# Mutating a nanobody against Plano_0846

The target is the UPF0342 protein Plano_0846 from Bacilli, possibly a single domain of it. The binding site is largely helical and mixes hydrophobic side chains with glutamines and glutamates.

Target sequence: MTVNIYDDINKLESTFRSTDEFKKLEEAVAQVTADQEANELFKTFRDLQITLQQKQTQGEEITEEEMMNAQSTAQEAQQNEKILAMLEAEMGLSQMIEEVNRVLIKPVQSLYESM

Starting nanobody: QVQLVESGGGVVQPGRSLRLSCAASGFTSTLVEIGWYRQAPGKQRELVASIRTSDGSTNYADSVKGRFTISRDNSKNTMYLQMNSLKPEDTAVYYCAKILKLIILNIWYWGQGTQVTVSS

This is the structural model for those sequences.
């Protein structure tokens, strides 16, 4: 007998899309997208953060100018209420995703702990 | 809004101690990692010590294990780095960092840095 988890995964995705947390993020994204100033600011902020993360992971030097630009843009982004609401909504979903991961990892961890 | 303010740096002789402080504000989440990084002239910024808010676990660079201790005072939203037995190679600008771990990307917030100089 073969166990197939993909039906359960598809159901989980459907449930995830129906959560209040996901709907809150959808609305926050829509609010940022509809506001050209917020949208442009968020894209600049996001691109700088991605660049910093890649350099840090790869051991590349982050210049003082890059760091100052990223810090200044992050402060400006936080002052934008629509961007702030979007980040807060994503943190709620991130917690949910981490819980799912923890549940799936737990049985594997238990096997190794019993050794 | 996230703000990080470091303090406590200075010039000290080898073998002495310093205690750095980082007053942090802004996002509070179990998905935040906070910590100290340092950068010496001409070198990459490197992790010194970090603490994960979800479970309190700590991580230290091998070069500082046993000498440095990271701690938090949650009531004051303040993080500390106790640096004992300082060596000349610990000379660097020390930065406090808050890392918001989101789904698609991590968002790094940095303080302004505080200079630590260990010399005779």
């Amino acid at each position: 007998m073969t166990v197939n988890i993909y039906d359960d995964i598809n159901k989980l995705e459907s449930t995830f899309r129906s959560t209040d947390e996901f709907k809150k993020l959808e609305e926050a994204v829509a609010q940022v997208t509809a506001d050209q100033e917020a949208n442009e600011l968020f894209k600049t902020f996001r691109d700088l953060q991605i660049t910093l993360q890649q350099k840090q992971t790869q051991g590349e030097e982050i210049t003082e100018e890059e760091m100052m630009n990223a810090q200044s843009t992050a402060q400006e982004a936080q002052q934008n209420e629509k961007i702030l609401a979007m980040l807060e909504a994503e943190m709620g979903l991130s917690q949910m995703i981490e819980e799912v991961n923890r549940v799936l990892i737990k049985p594997v961890q238990s096997l190794y702990e019993s050794m | 809004q996230v703000q990080l303010v470091e303090s406590g740096g200075g010039v000290v002789q080898p073998g002495r101690s310093l205690r750095l402080s980082c007053a942090a504000s802004g996002f509070t989440s179990t998905l935040v990692e906070i910590g100290w990084y340092r950068q010496a002239p001409g070198k990459q910024r490197e992790l010194v010590a970090s603490i994960r808010t979800s479970d309190g676990s700590t991580n230290y660079a091998d070069s500082v294990k046993g000498r440095f201790t990271i701690s938090r005072d949650n009531s004051k939203n303040t993080m500390y780095l106790q640096m004992n037995s300082l060596k000349p190679e610990d000379t660097a600008v020390y930065y406090c960092a808050k890392i918001l771990k989101l789904i698609i990307l991590n968002i790094w917030y940095w303080g302004q840095g505080t200079q630590v100089t260990v010399s005779s």

Nothing here has been assayed: structures and effects on binding are all computed predictions. Numbering is sequential along each chain rather than by an antibody scheme. Mutations are always in the binder and are made on the running best, initially the starting nanobody.

## Round 1: glycine in place of Leu102, phenylalanine in place of Ile104

Q: True or false: this variant is predicted to bind less tightly than the running best.

A: False; predicted binding is roughly equal, and neither mutation is kept. In CDR3, Gly102 trades packing on target Glu90 and Met91 for a backbone hydrogen bond to target Ser94. Position 104 loses its backbone bond to target Glu90. Contacts also shift elsewhere, and gains may offset losses.

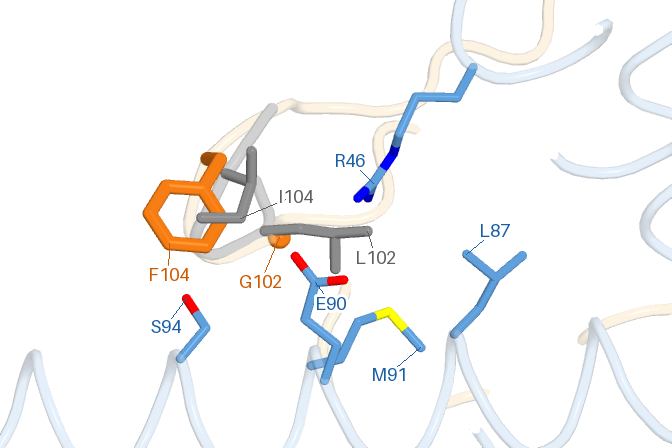
Gly102 and Phe104 near target Glu90, Met91 and Ser94, with old side chains gray, new ones orange and target residues blue. The close-ups each come from a single predicted structure, whose polar contacts are dashed; the text counts only contacts that most of the models share.

## Round 2: serine in place of Lys101

Q: Should Ser101 be considered a predicted gain-of-binding mutation?

A: No, it loses predicted binding and is dropped. Lys101 only grazes target Ser94, yet the variant cannot be placed reliably. Contacts do not explain the loss.

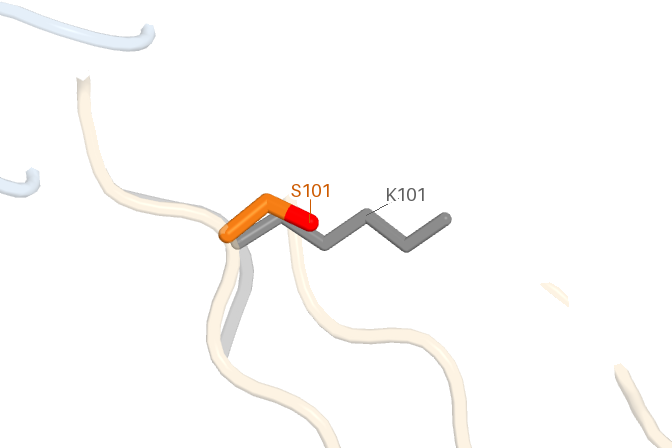
Serine in place of Lys101, with no target residue near enough to draw.

## Round 3: glycine in place of Asn106, phenylalanine in place of Ile107

Q: Would swapping the running best for this variant improve our hit?

A: No, a large predicted setback, so we keep the running best. Asn106 hardly meets the target, while Ile107 rests against target Phe45, Gln49 and Leu87. The variant has no dependable pose. The ring may crowd that patch, or glycine may loosen the loop.

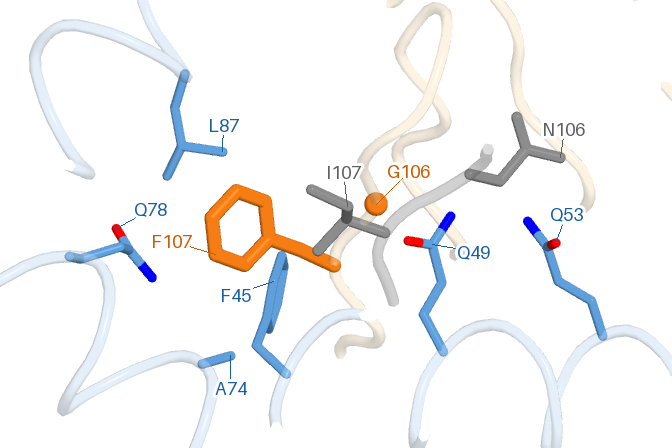
Gly106 and Phe107 with target Phe45, Gln49, Gln53 and Leu87.

## Round 4: valine in place of Leu100, asparagine in place of Trp108

Q: True or false: this pair weakens modelled binding.

A: False; it is about the same, and the pair is set aside. Valine preserves leucine's hydrophobic contact with target Met91. Asn108 gives up hydrogen bonds to target Gln49 and Gln53 and packing on target Gln56, at little apparent cost here.

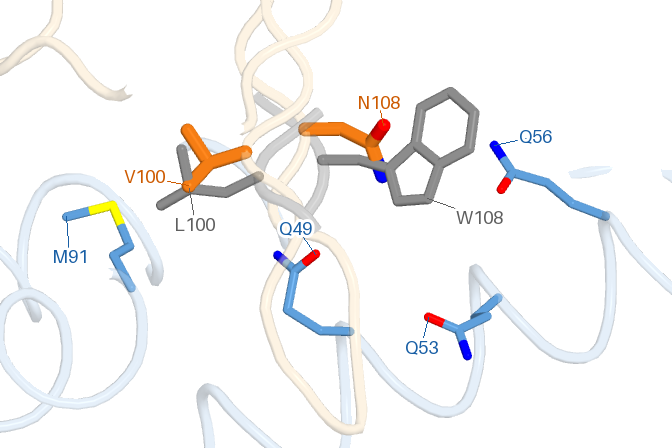
Val100 and Asn108 with target Gln49, Gln53, Gln56 and Met91.

## Round 5: arginine in place of Ile104, lysine in place of Leu105

Q: Does this count as a gain-of-binding variant?

A: No, predicted binding is neutral, and the running best stays. Lys105 exchanges leucine's packing on target Arg46 and Ile50 for a salt bridge with target Glu90, to which position 104 loses its backbone bond. The charge pairing may compensate for those losses.

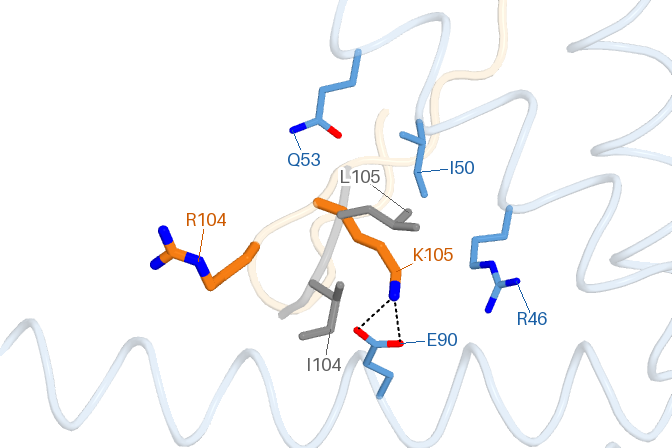
Arg104 and Lys105 with target Arg46, Ile50, Gln53 and Glu90.

## Round 6: glycine in place of Lys101

Q: Would switching to Gly101 improve our hit?

A: No, it is a large predicted setback and is discarded. Lysine's faint contact with target Ser94 cannot explain why the pose becomes uncertain. Since serine also fares poorly, a larger side chain may help shape CDR3.

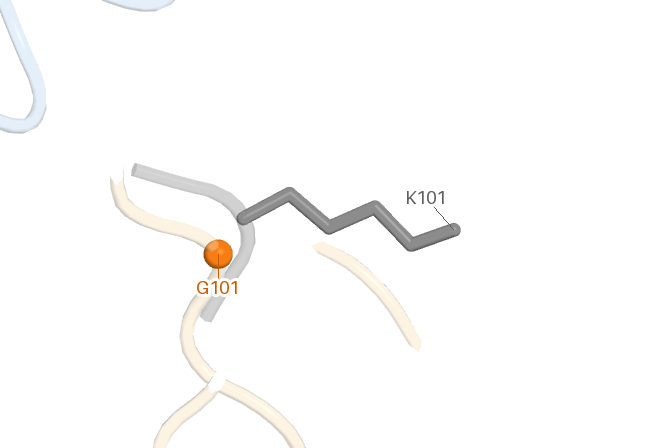
Glycine in place of Lys101, with no target residue within drawing range.

## Round 7: asparagine in place of Leu100

Q: True or false: the Asn100 variant is expected to bind less tightly.

A: True, far less tightly in the model, and it is dropped. Leu100 lies against target Met91, whereas asparagine yields no reliable pose. Given that valine preserves the contact, this position probably needs a nonpolar partner for the methionine.

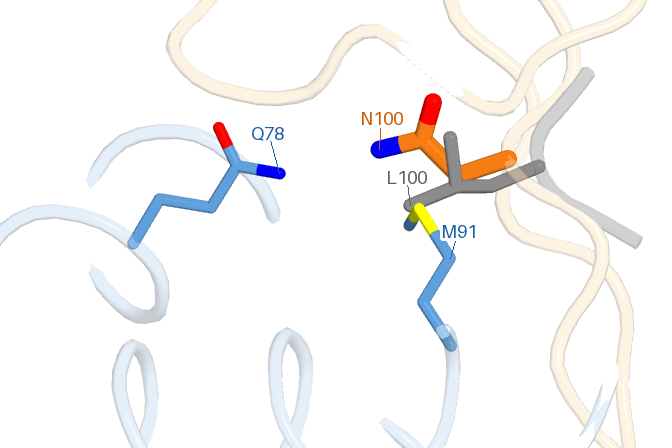
Asparagine in place of Leu100, near target Gln78 and Met91.

## Round 8: valine in place of Ile107

Q: Should Val107 be considered a gain-of-binding mutation?

A: No, computed binding is neutral, so Ile107 stays. Valine, one carbon smaller, still meets target Phe45 but no longer packs against target Gln49 or Leu87, suggesting those contacts are dispensable here.

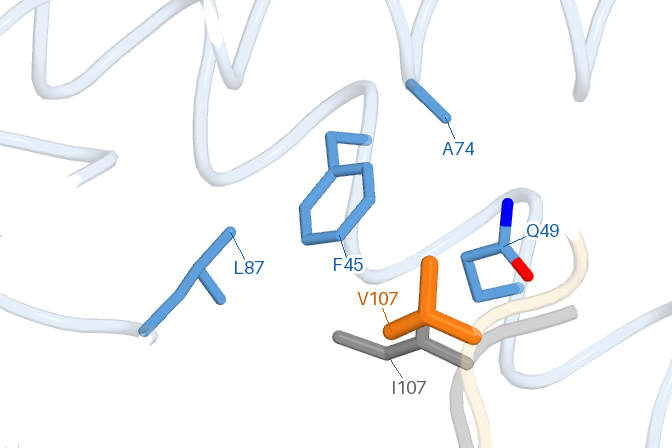
Valine in place of Ile107, with target Phe45, Gln49, Ala74 and Leu87.

## Round 9: arginine in place of Phe27, phenylalanine in place of Ile103

Q: Would adopting this pair improve our hit?

A: No, it is a predicted setback and is not adopted. Phe27 in CDR1 covers target Leu84 and Met91, while Ile103 sits against target Glu90, Leu93, Ser94 and Ile97. The variant's placement is uncertain. Either charge on a hydrophobic patch or extra bulk at 103 could be responsible.

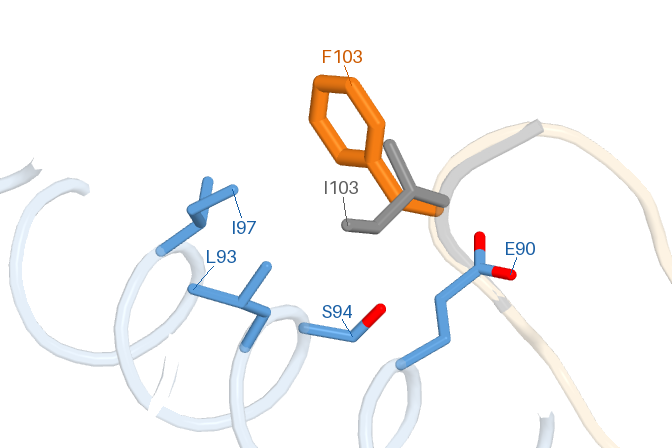
Phenylalanine in place of Ile103, with target Glu90, Leu93, Ser94 and Ile97.

## Round 10: tryptophan in place of Leu105, phenylalanine in place of Tyr109

Q: True or false: this variant is predicted to bind less tightly than the running best.

A: False; it is predicted to bind more tightly and becomes the running best. Where leucine meets target Arg46 and Ile50, Trp105 spans target Phe42, Phe45, Arg46 and Gln49 and hydrogen-bonds to target Glu90. Its broad ring and NH donor seem suited to an aromatic patch beside an acid. Phe109 keeps contact with target Ala74 and adds target Gln78, so either mutation may contribute.

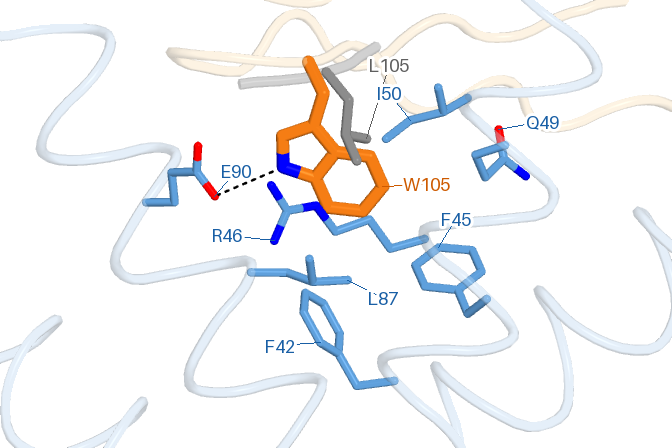
Tryptophan in place of Leu105, among target Phe42, Phe45, Arg46, Gln49 and Glu90.

## Round 11: valine in place of Ile107

Q: Alongside Trp105 and Phe109, is Val107 a gain-of-binding mutation?

A: Yes, it gains predicted binding and is carried forward. Its packing again narrows to target Phe45. In the framework, binder Gln44 shifts from target Gly59 to target Glu61 and Ile62, and binder Arg45 hydrogen-bonds to target Gln71. The same mutation is neutral in round 8, so the smaller residue may fit its new neighbors better.

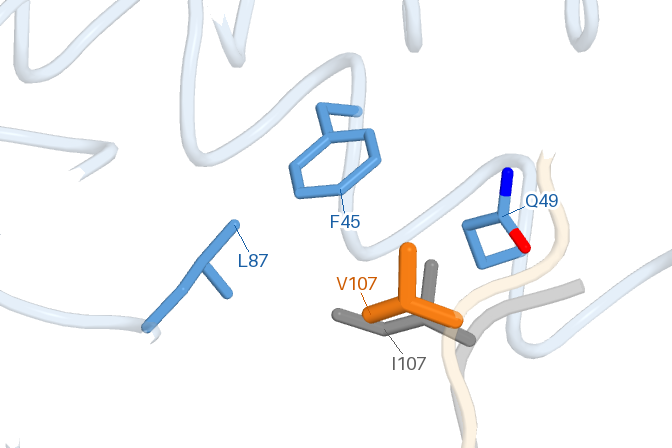
Valine in place of Ile107, with target Phe45, Gln49 and Leu87.

## Round 12: glutamine in place of Ile103

Q: Would swapping in Gln103 improve our hit?

A: No, the model sees a lateral change, and Ile103 stays. Glutamine retains packing on target Ser94 and Ile97, loses target Glu90 and Leu93, and hydrogen-bonds to target Ser94 and Glu98. The new polar contacts may balance the lost ones.

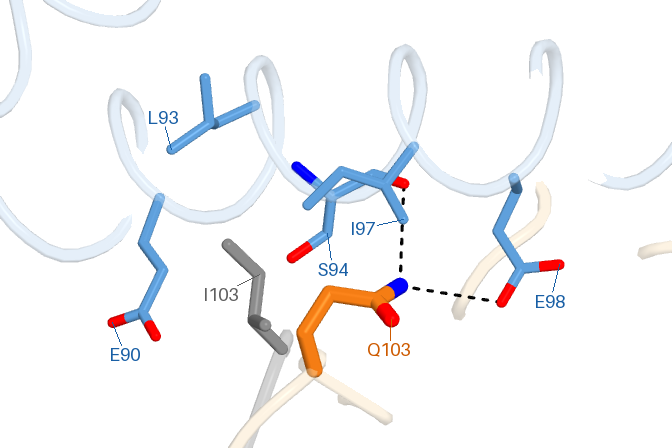
Glutamine in place of Ile103, with target Glu90, Leu93, Ser94, Ile97 and Glu98.

## Round 13: arginine in place of Ile103, asparagine in place of Val107

Q: True or false: this pair weakens predicted binding.

A: True, greatly, and it is discarded. No trustworthy pose emerges. Ile103 faces target Leu93 and Ile97, and Val107 faces target Phe45. Burying charged or polar groups there is probably costly, though the two effects cannot be separated.

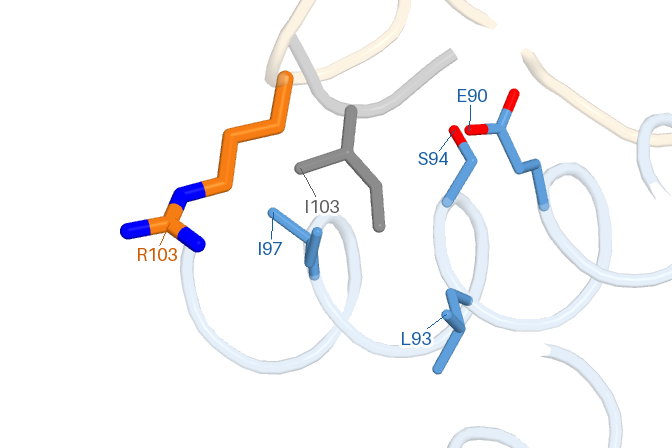
Arginine in place of Ile103, with target Glu90, Leu93, Ser94 and Ile97.

## Round 14: histidine in place of Leu31, isoleucine in place of Phe109

Q: Should this be considered a gain-of-binding variant?

A: No, it loses predicted binding and is dropped. His31 keeps leucine's contacts with target Ser94 and Gln95, adding a hydrogen bond to that serine and packing on target Glu98. Ile109 keeps target Gln78 but loses target Ala74, and binder Arg45 loses its bond to target Gln71. The losses may outweigh the additions.

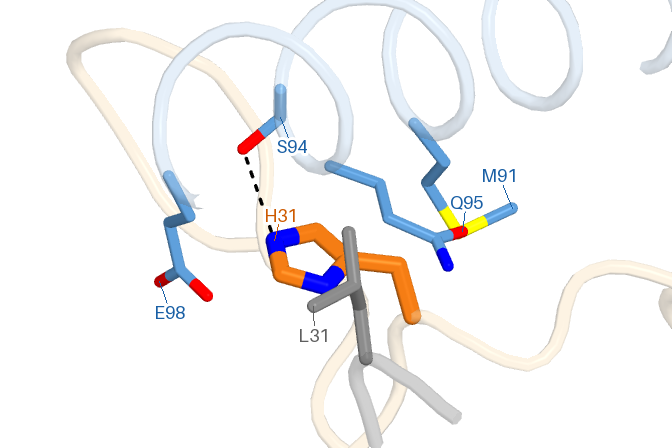
Histidine in place of Leu31, with target Met91, Ser94, Gln95 and Glu98.

## Round 15: isoleucine in place of Ser29, arginine in place of Ile103

Q: Would moving to this variant improve our hit?

A: No, a large predicted setback, and the running best stands. Ser29 only brushes target Met91 and Gln95, whereas Ile103 is well packed. The variant cannot be placed with confidence. Arg103, shared with round 13, is the likelier cause, but is not tested alone.

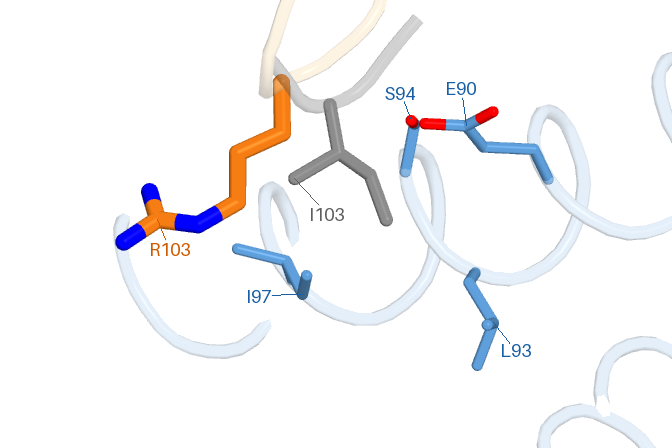
Arginine in place of Ile103, beside target Glu90, Leu93, Ser94 and Ile97.

## Round 16: aspartate in place of Thr28, phenylalanine in place of Lys101

Q: True or false: this variant is expected to bind less tightly.

A: False; predicted binding is tighter, and both mutations are kept. Neither residue at 28 contacts the target steadily, and Phe101 keeps the backbone bond to target Ser94 that Lys101 makes by this stage. Binder Gly111 gains a backbone bond to target Gln71. Direct contacts explain little, so the benefit may come through loop shape.

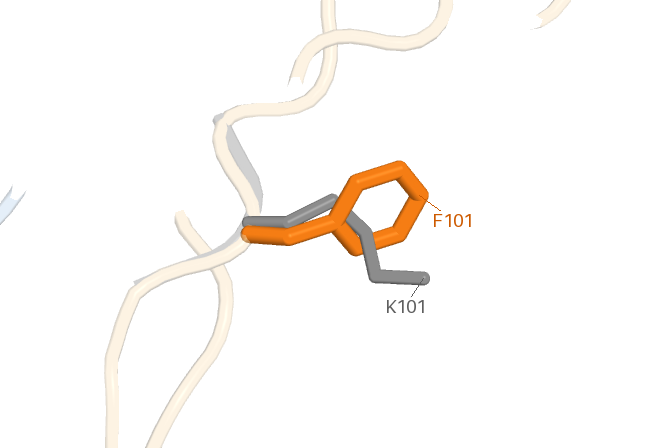
Phenylalanine in place of Lys101, with no target residue close enough to show.

## Round 17: leucine in place of Thr30, histidine in place of Leu102

Q: Is this a gain-of-binding variant?

A: No, predicted binding falls sharply, and the pair is dropped. Position 30 skims target Gln95 either way. His102 hydrogen-bonds to target Glu90 but loses leucine's packing on target Met91, and framework bonds to target Ile62 and Gln71 disappear. Gly102 sheds the same methionine contact in round 1 without net harm, so that loss alone is an incomplete explanation.

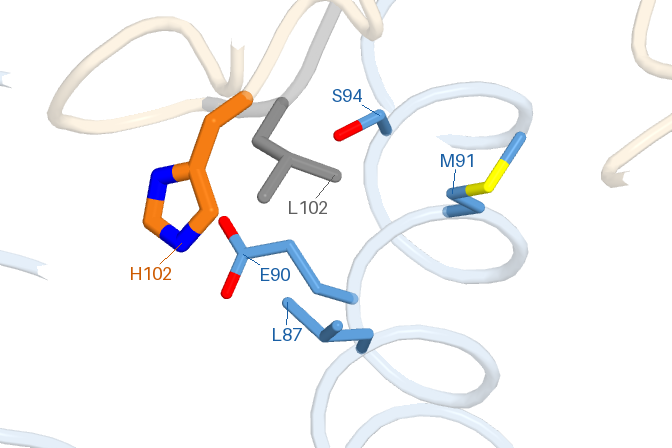
Histidine in place of Leu102, with target Leu87, Glu90, Met91 and Ser94.

## Round 18: asparagine in place of Trp108

Q: Would swapping in Asn108 improve our hit?

A: No, it is a large predicted setback, so Trp108 stays. Tryptophan bonds through its backbone to target Gln49, and the variant has no settled pose. Asn108 is tolerated alongside Val100 in round 4, so the ring's importance seems to depend on the surrounding sequence.

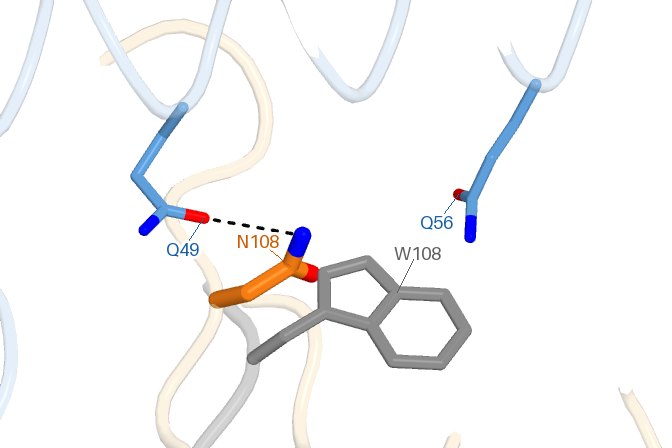
Asparagine in place of Trp108, with target Gln49 and Gln56.

## Round 19: glutamine in place of Phe109

Q: True or false: the Gln109 variant is predicted to bind less tightly.

A: True, by a wide margin, and it is discarded. Phenylalanine rests on target Ala74 and Gln78, while glutamine makes no lasting contact. Binder Phe27 also loses its packing on target Leu84 and Leu87, suggesting the ring at 109 supports neighboring contacts.

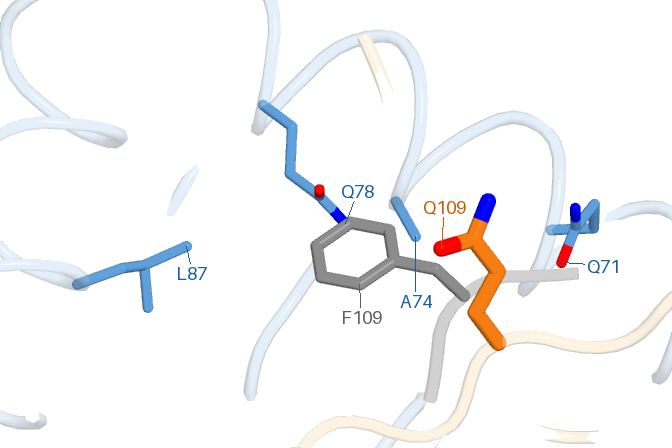
Glutamine in place of Phe109, with target Gln71, Ala74, Gln78 and Leu87.

## The final design and what the target wants

The overall best is the round 16 design, carrying Asp28, Phe101, Trp105, Val107 and Phe109. Its predicted binding is far better than the starting nanobody's, and its interface is modelled with confidence.

Final sequence: QVQLVESGGGVVQPGRSLRLSCAASGFDSTLVEIGWYRQAPGKQRELVASIRTSDGSTNYADSVKGRFTISRDNSKNTMYLQMNSLKPEDTAVYYCAKILFLIIWNVWFWGQGTQVTVSS

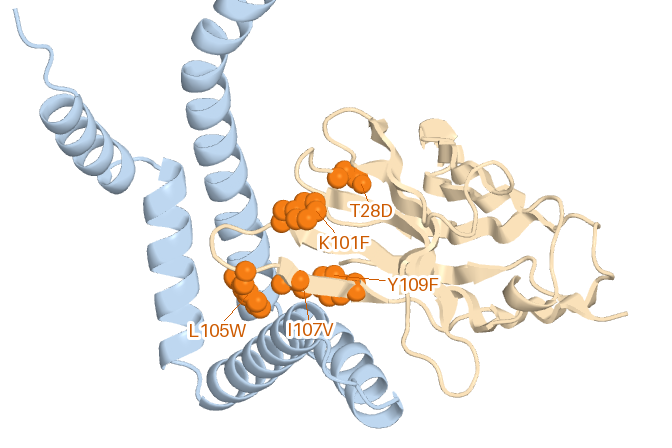
The final complex, with the target pale blue, the binder pale orange and side chains that differ from the start as orange spheres.

The predictions favor a largely hydrophobic CDR3 laid against the target's helices. Binder Trp105 covers target Phe42 and Phe45 while bonding to target Glu90, with a compact valine nearby at 107 and an aromatic ring at 109 against target Ala74 and Gln78. Binder Leu100 and Leu102 meet target Met91, and Ile103 meets target Leu93 and Ile97, although glutamine serves about as well there. Outside CDR3, binder Phe27 covers target Leu84 and Leu87, and framework Gln44, Arg45 and Trp110 extend the interface.

The predictions also favor retaining large side chains at binder positions 101 and 108, even though their final contacts run through the backbone. They disfavor glycine or serine at 101, polar amides at 100 or 109, and probably arginine at 103. Because the same mutation can fare differently as its neighbors change, positions 107 and 108 are best judged together with the rest of the loop.